Q: The target is a Pseudonocardiaceae protein of the polyketide cyclase/dehydrase and lipid transport family: MPMPVVPLNAAQANQLFKEFTTWMVHSVPADWEQLFLTFRAVGDYVELTGRVVTVLGTARPWTPPERAVDFFVDLRDSMAKPDEGAWTTVRYHLTHPGGYSAEYDWDGEPDWDHVPPAEFFRQEMERYPRTGEHAEWLRARG

The starting design is an 83-residue minibinder: NEIAQIDLILEPQMSPEVRQNDREAIITIDAADGRLIEVRVEVEAPLEVSQSLVRAGGKDKPPRPSAAVRARAPSARVTIRRL

Structure prediction before any mutation:
Amino acid sequence: MPMPVVPLNAAQANQLFKEFTTWMVHSVPADWEQLFLTFRAVGDYVELTGRVVTVLGTARPWTPPERAVDFFVDLRDSMAKPDEGAWTTVRYHLTHPGGYSAEYDWDGEPDWDHVPPAEFFRQEMERYPRTGEHAEWLRARG
Amino acid sequence: NEIAQIDLILEPQMSPEVRQNDREAIITIDAADGRLIEVRVEVEAPLEVSQSLVRAGGKDKPPRPSAAVRARAPSARVTIRRL
């Protein structure tokens, strides 16, 4: 399906998260109480990190399902703006039985677990040119 | 300040699972021959472990994401065995 010409409106974004969350609650470990997903991206390089908090309060790392990567990639593409680019980090928080929130970082360098190869920072600058101080980390990496 | 860091980048079917406490991480991996591999990382606290999917590639025909585990601590001793 072709990507939208304009950024997602609020109703469209909310519907996508609702559908994703409905699917995600069936993918999390049975003893879950909270799930934290951190998605980081520059160019075509993406990193999706997971952490689960159990009903007993124990927190542990957890590898997200592969399909969740595609959701966040598509979401980022749909929210990208011609003059401002796309956010590079989103933090998704899921609370049993299905409450969720998402926080976006449009300006900062992601706190990578695994630093991308330099070519992907150059790819990001080509795809979404940016200026100013908040773009310095892209230039330094590329 | 020295930090020890262990990075495992694995094919997605290897399905790493992590158990941890303050002194160690136990990473269990499905080997290609159907057996399990255990990576034991004994540390000085604090131990930070993350599990991720990482993908480097174009959108048209993206590769499957790799499964990644990162462990960080002031010091680490690694033991690997096949179960």

Where do they meet?

A: Binder strand 5 pairs with the target's backbone at G50, L48 and V46, and the following loop continues to D44. On the target, the helix bearing E66, V69 and D70 and the loop from D111 to H114 flank this pairing. All structures and outcomes here are computed, not measured.

Q: What does Q5M+K61L do to the binder's affinity?

A: Raises it, by prediction. Neither position, in strand 1 and a loop respectively, steadily touches the target before or after, and binder V18 loses contact with target P61. The contacts don't explain the gain. This becomes the parent sequence.

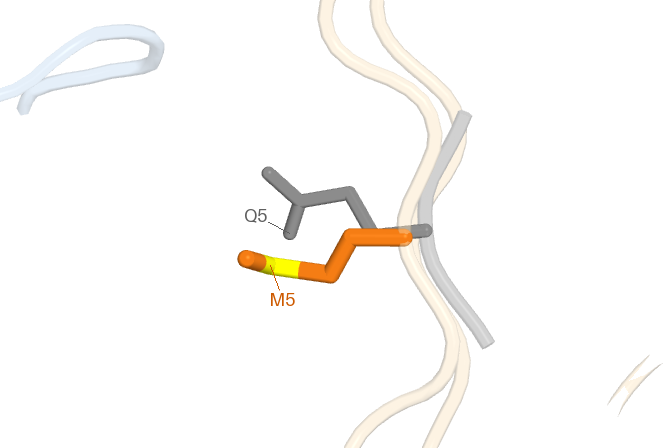
Q5M, with no target residue near enough to draw; close-ups show old side chains gray, new ones orange and target residues blue. In every panel, a dashed line is a polar contact in that particular model; the text follows the consensus of the predictions, so the two can differ.

Q: Does S50D+Q51L enhance binding?

A: No, predicted binding falls sharply, with no reliable placement on the target. In the parent's strand 5, S50 hydrogen-bonds to target D113 and Q51 to target T63. Aspartate could repel D113, and leucine's side chain cannot hydrogen-bond; this round cannot separate the two.

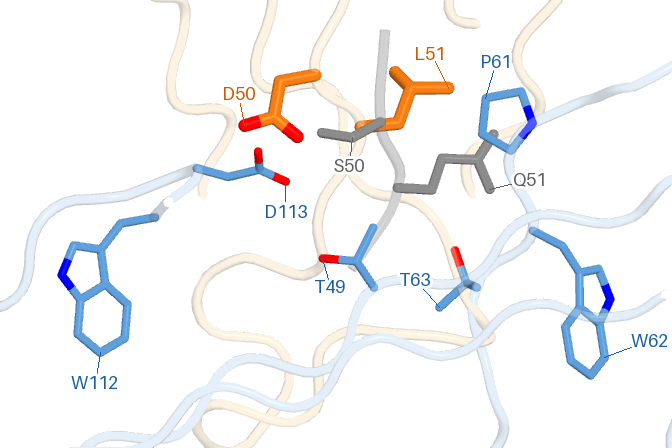
S50D+Q51L overlaid on the parent's pose, near target T49, P61, T63 and D113.

Q: What is the predicted effect of S66V?

A: None. In strand 6, serine hydrogen-bonds to target H114, while valine only grazes it, so that bond seems dispensable. The parent stays.

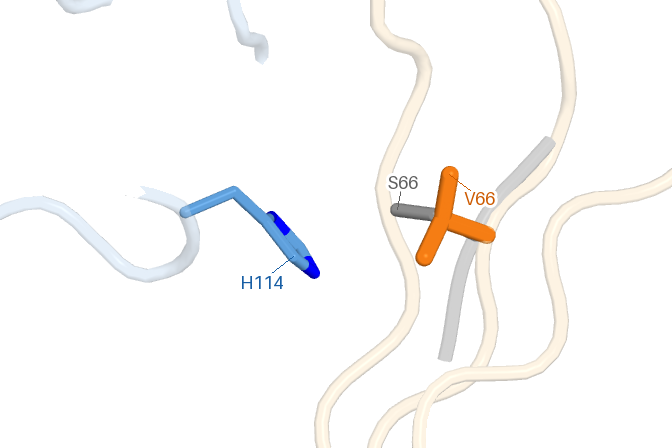
S66V beside target H114.

Q: True or false: Q51M+V54P would boost affinity.

A: False; predicted affinity plunges, and the docking becomes uncertain. The parent's Q51 pairs with target G50, and V54 rests against target Y45. Proline lacks a backbone NH and fits strands poorly, so it may distort strand 5, though methionine could contribute.

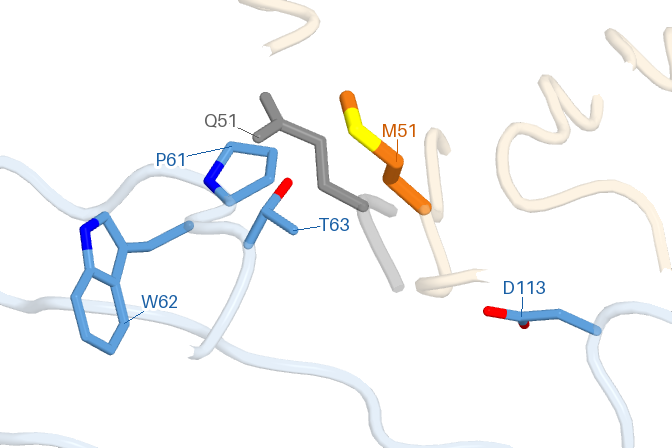
Q51M overlaid on the parent's pose, near target P61, W62, T63 and D113.

Q: What does Q51L alone do?

A: Nothing meaningful; predicted affinity holds steady. Leucine loses the hydrogen bond to target T63 but keeps the backbone bond to G50 and lies against P61 and W62. That points to S50D as the likelier problem in the earlier pair. The parent keeps Q51.

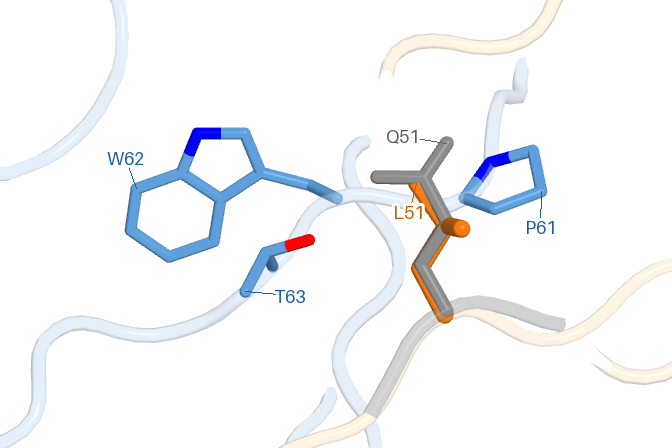
Q51L beside target P61, W62 and T63.

Q: Does L8H+L53N enhance binding?

A: No, it greatly reduces predicted binding and leaves no dependable pose. The parent's L8, in strand 1, only brushes target H114, whereas L53 pairs with target L48 and nestles against T63, E66 and V69. Putting polar asparagine in that spot is plausibly the larger cost.

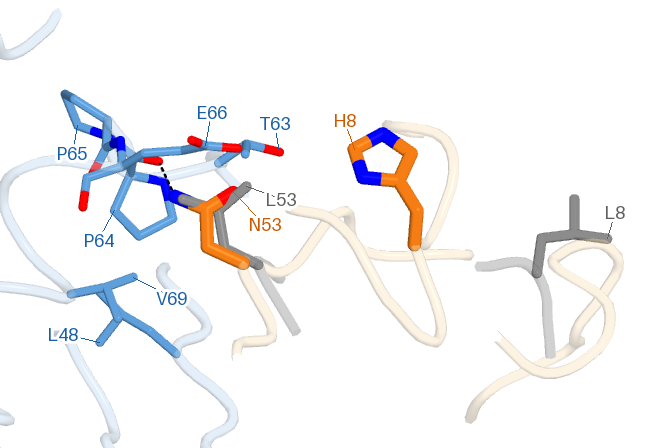
L8H+L53N, with target L48, T63, E66 and V69.

Q: A verdict on the predicted effect of D7T?

A: Improvement. In strand 1, aspartate leans on target H114; threonine instead touches target D113 and hydrogen-bonds to its backbone. Binder M5 now reaches D113 too. Removing a negative charge near this acidic loop probably helps, as may threonine's liking for strands. D7T joins the parent sequence.

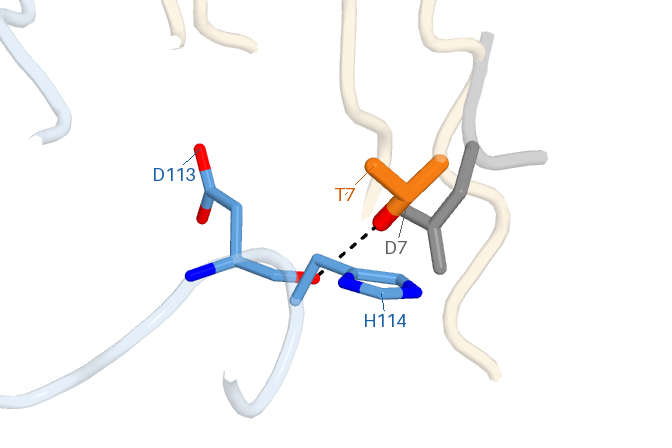
D7T beside target D113 and H114.

Q: True or false: S52M would boost affinity.

A: False; predicted affinity drops steeply, with no trustworthy pose. The parent's S52, midway along strand 5, sits against target T49 and hydrogen-bonds to it. Methionine gives up the hydroxyl and may be too long for the space.

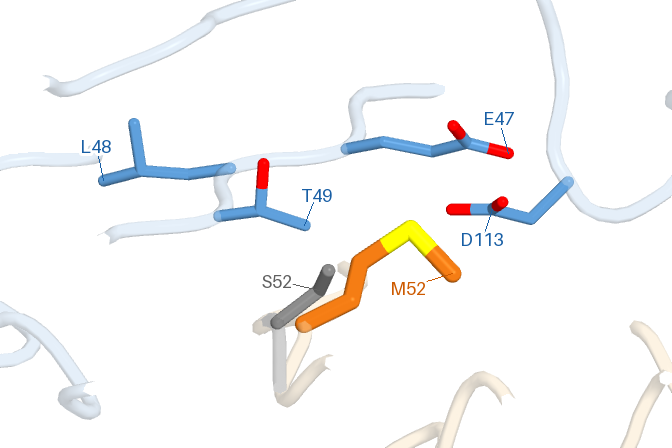
S52M near target E47, L48, T49 and D113.

Q: What does M5E+S75T do to affinity?

A: Lowers it, in the prediction. M5 rests against target D113, but glutamate hardly reaches it, and binder T7 loses its close fit there. Binder loop position 75 makes no steady contact either way. Repulsion from D113 is a reasonable, unisolated explanation.

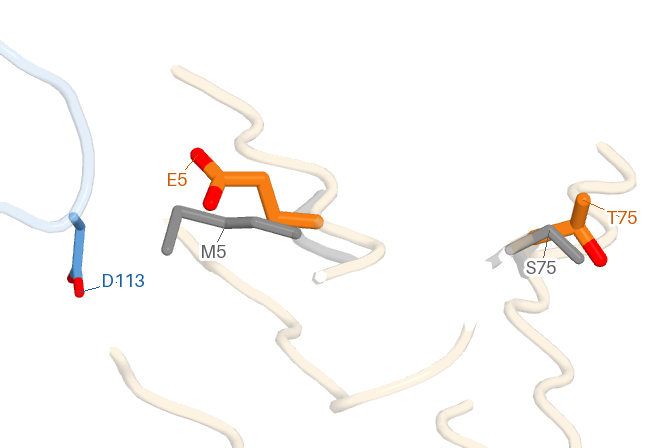
M5E+S75T, with target D113.

Q: Does L53T+R55Q enhance binding?

A: No, modelled binding is far weaker and the placement unreliable. Threonine offers less nonpolar surface than L53 to target T63 and V69, and neutral glutamine cannot reproduce R55's salt bridge to target D70. Either strand 5 loss could be responsible.

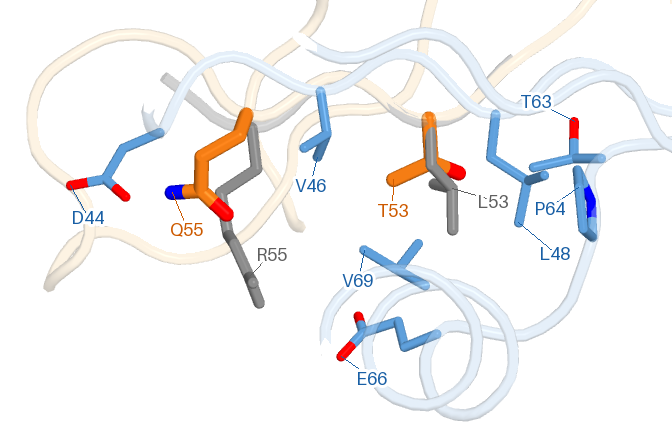
L53T+R55Q overlaid on the parent's pose, near target V46, L48, T63, E66 and V69.

Q: What is predicted for G57A?

A: Decline. It is a large one, with no convincing pose. G57, just past strand 5, makes a backbone hydrogen bond with target D44. A methyl group may crowd the target or disfavor a turn that glycine makes easily.

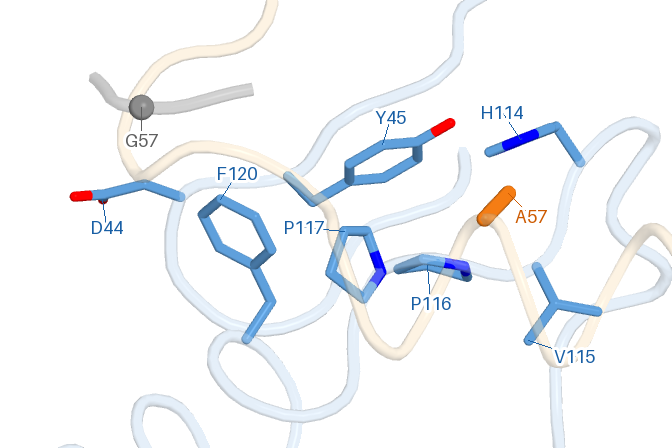
G57A overlaid on the parent's pose, near target D44, Y45 and F120.

Q: True or false: A56Y+R70W would boost affinity.

A: False; predicted affinity falls heavily, and the binder finds no secure position. The parent's A56, in strand 5, tucks against target Y45 and F120, where tyrosine may not fit. R70, in strand 6, forms salt bridges with target D111 and D113 and hydrogen-bonds to the W112 backbone. Tryptophan removes that charge, so both changes are suspect.

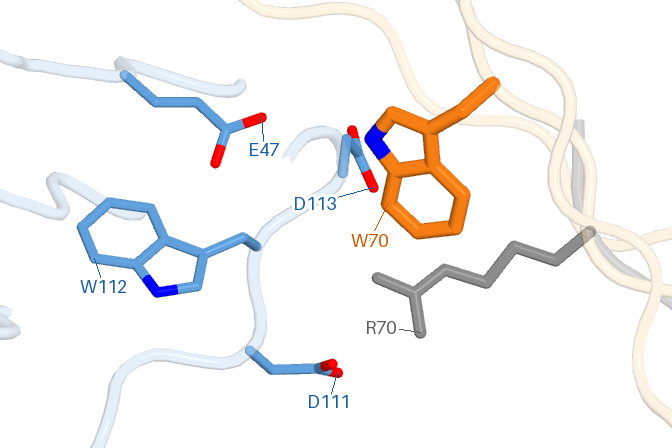
R70W overlaid on the parent's pose, near target D111, W112 and D113.

Q: What does I9V+S50R do to affinity?

A: Lowers it, as modelled. The shorter valine loses strand 1's contact with target H114. R50 gains salt bridges to target D111 and D113 but approaches the positive target R40, while binder R70 loses its bonds to D113 and W112. The new arginine may compete with R70, though valine's share is unknown.

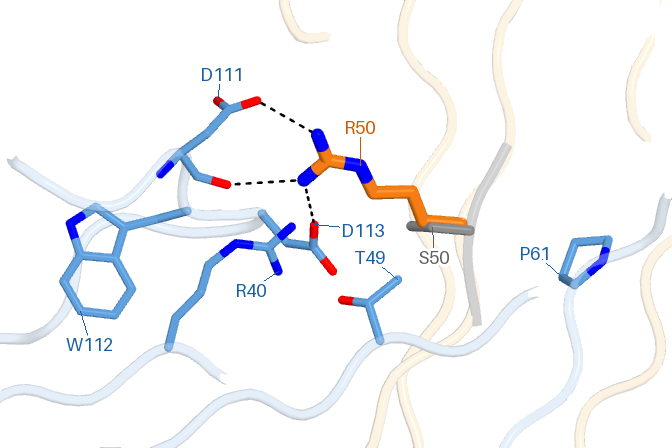
S50R near target R40, D111, W112 and D113.

Q: Does S50M enhance binding?

A: No, predicted binding is much weaker, without a credible pose. Methionine cannot replace serine's hydrogen bond to target D113. With aspartate and arginine also appearing in poorer variants, the position seems to prefer a small, neutral hydrogen-bond donor.

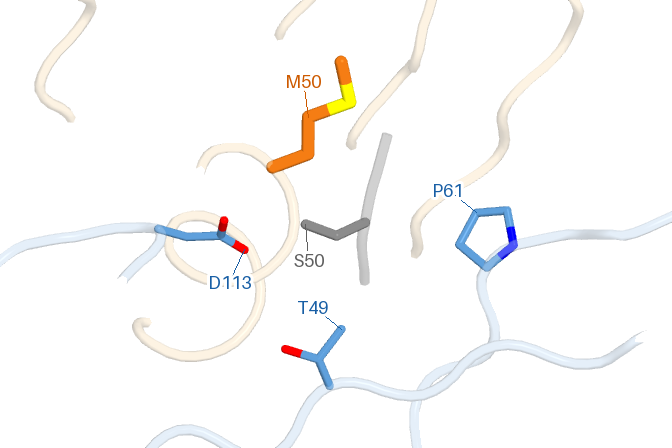
S50M overlaid on the parent's pose, near target T49, P61 and D113.

Q: A verdict on the predicted effect of R55K+P63M?

A: Decline. The drop is severe and the docking doubtful. Lysine keeps the charge but may not match arginine's reach and bonding geometry at target D70. Methionine replaces a rigid loop proline that touches target E66, which could also matter.

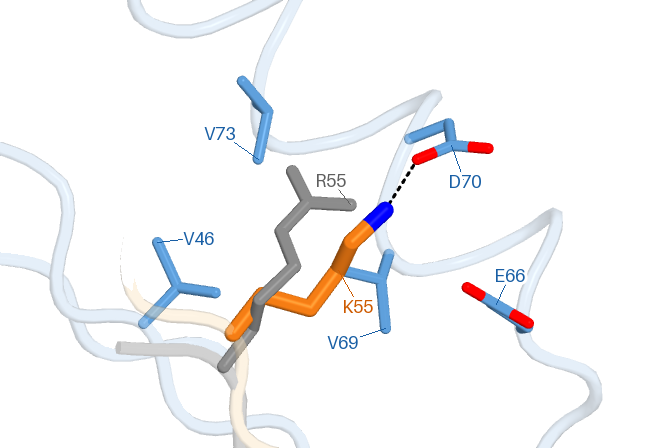
R55K near target V46, E66, V69, D70 and V73.

Q: True or false: P63D would boost affinity.

A: False; predicted affinity stays level. Aspartate still touches target E66 despite their like charges, and binder K59 loses its salt bridge to target D74. Proline thus seems nonessential, casting more suspicion on R55K in the previous round. The parent is unchanged.

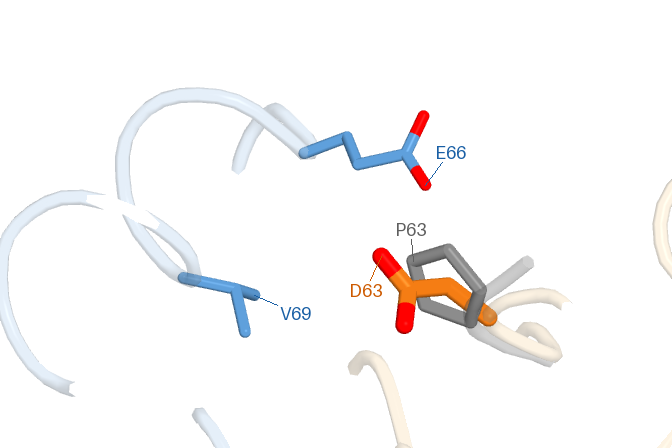
P63D beside target E66 and V69.

Q: What does L53Y+A56I do to affinity?

A: Lowers it greatly, by prediction. Yet Y53 keeps leucine's contacts with target L48, T63, E66 and V69, and I56 still meets target Y45 and F120. Binder T7 and V54 loosen from target D113 and E47. The contacts hardly explain so large a drop; added bulk may strain the fit.

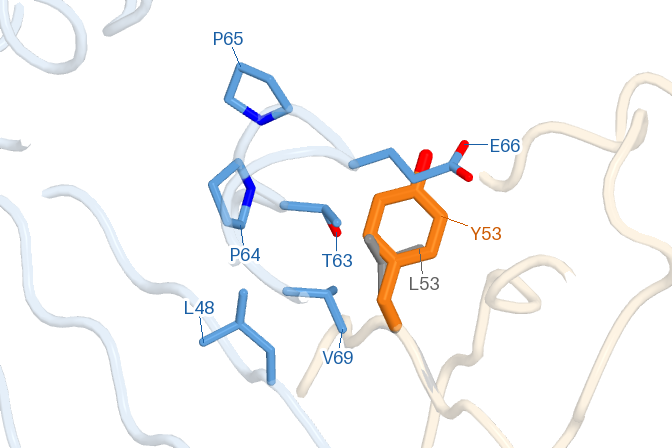
L53Y near target L48, T63, E66 and V69.

Q: Which design is best overall?

A: The one carrying Q5M+D7T+K61L, with a confidently modelled interface and better predicted binding than the start: NEIAMITLILEPQMSPEVRQNDREAIITIDAADGRLIEVRVEVEAPLEVSQSLVRAGGKDLPPRPSAAVRARAPSARVTIRRL

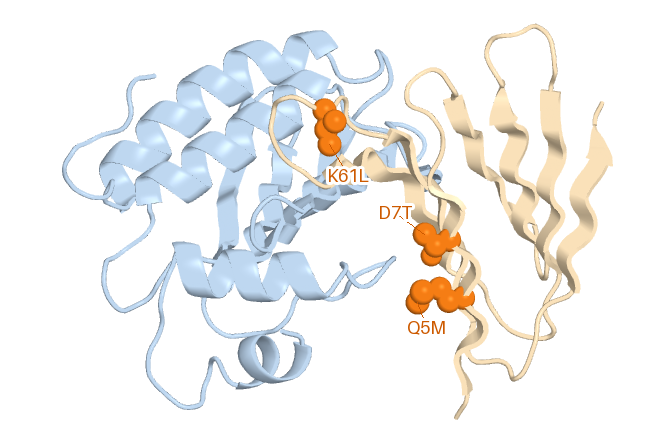
The final complex, target pale blue and binder pale orange, with side chains that differ from the start as orange spheres.

Q: What does this target want from a binder?

A: The predictions favor an unbroken strand paired with the target's edge through binder positions 51, 53 and 55, followed by glycine at 57. Along it they favor small hydroxyl side chains at 50 and 52, facing target D113 and T49; leucine at 53, against the target's helix; arginine at 55, for target D70; and alanine at 56, beside target Y45 and F120. At the target's acidic loop, they favor binder R70 and uncharged T7 and M5. Support for L53, R55, A56, R70 and M5 comes only from paired changes.

Binder positions 51, 63 and 66 each tolerate a substitution, without predicted gain. The predictions argue against negative charge near target D113, a second arginine competing there, proline within the paired strand, and extra bulk at binder positions 50, 52, 53, 56 and 57.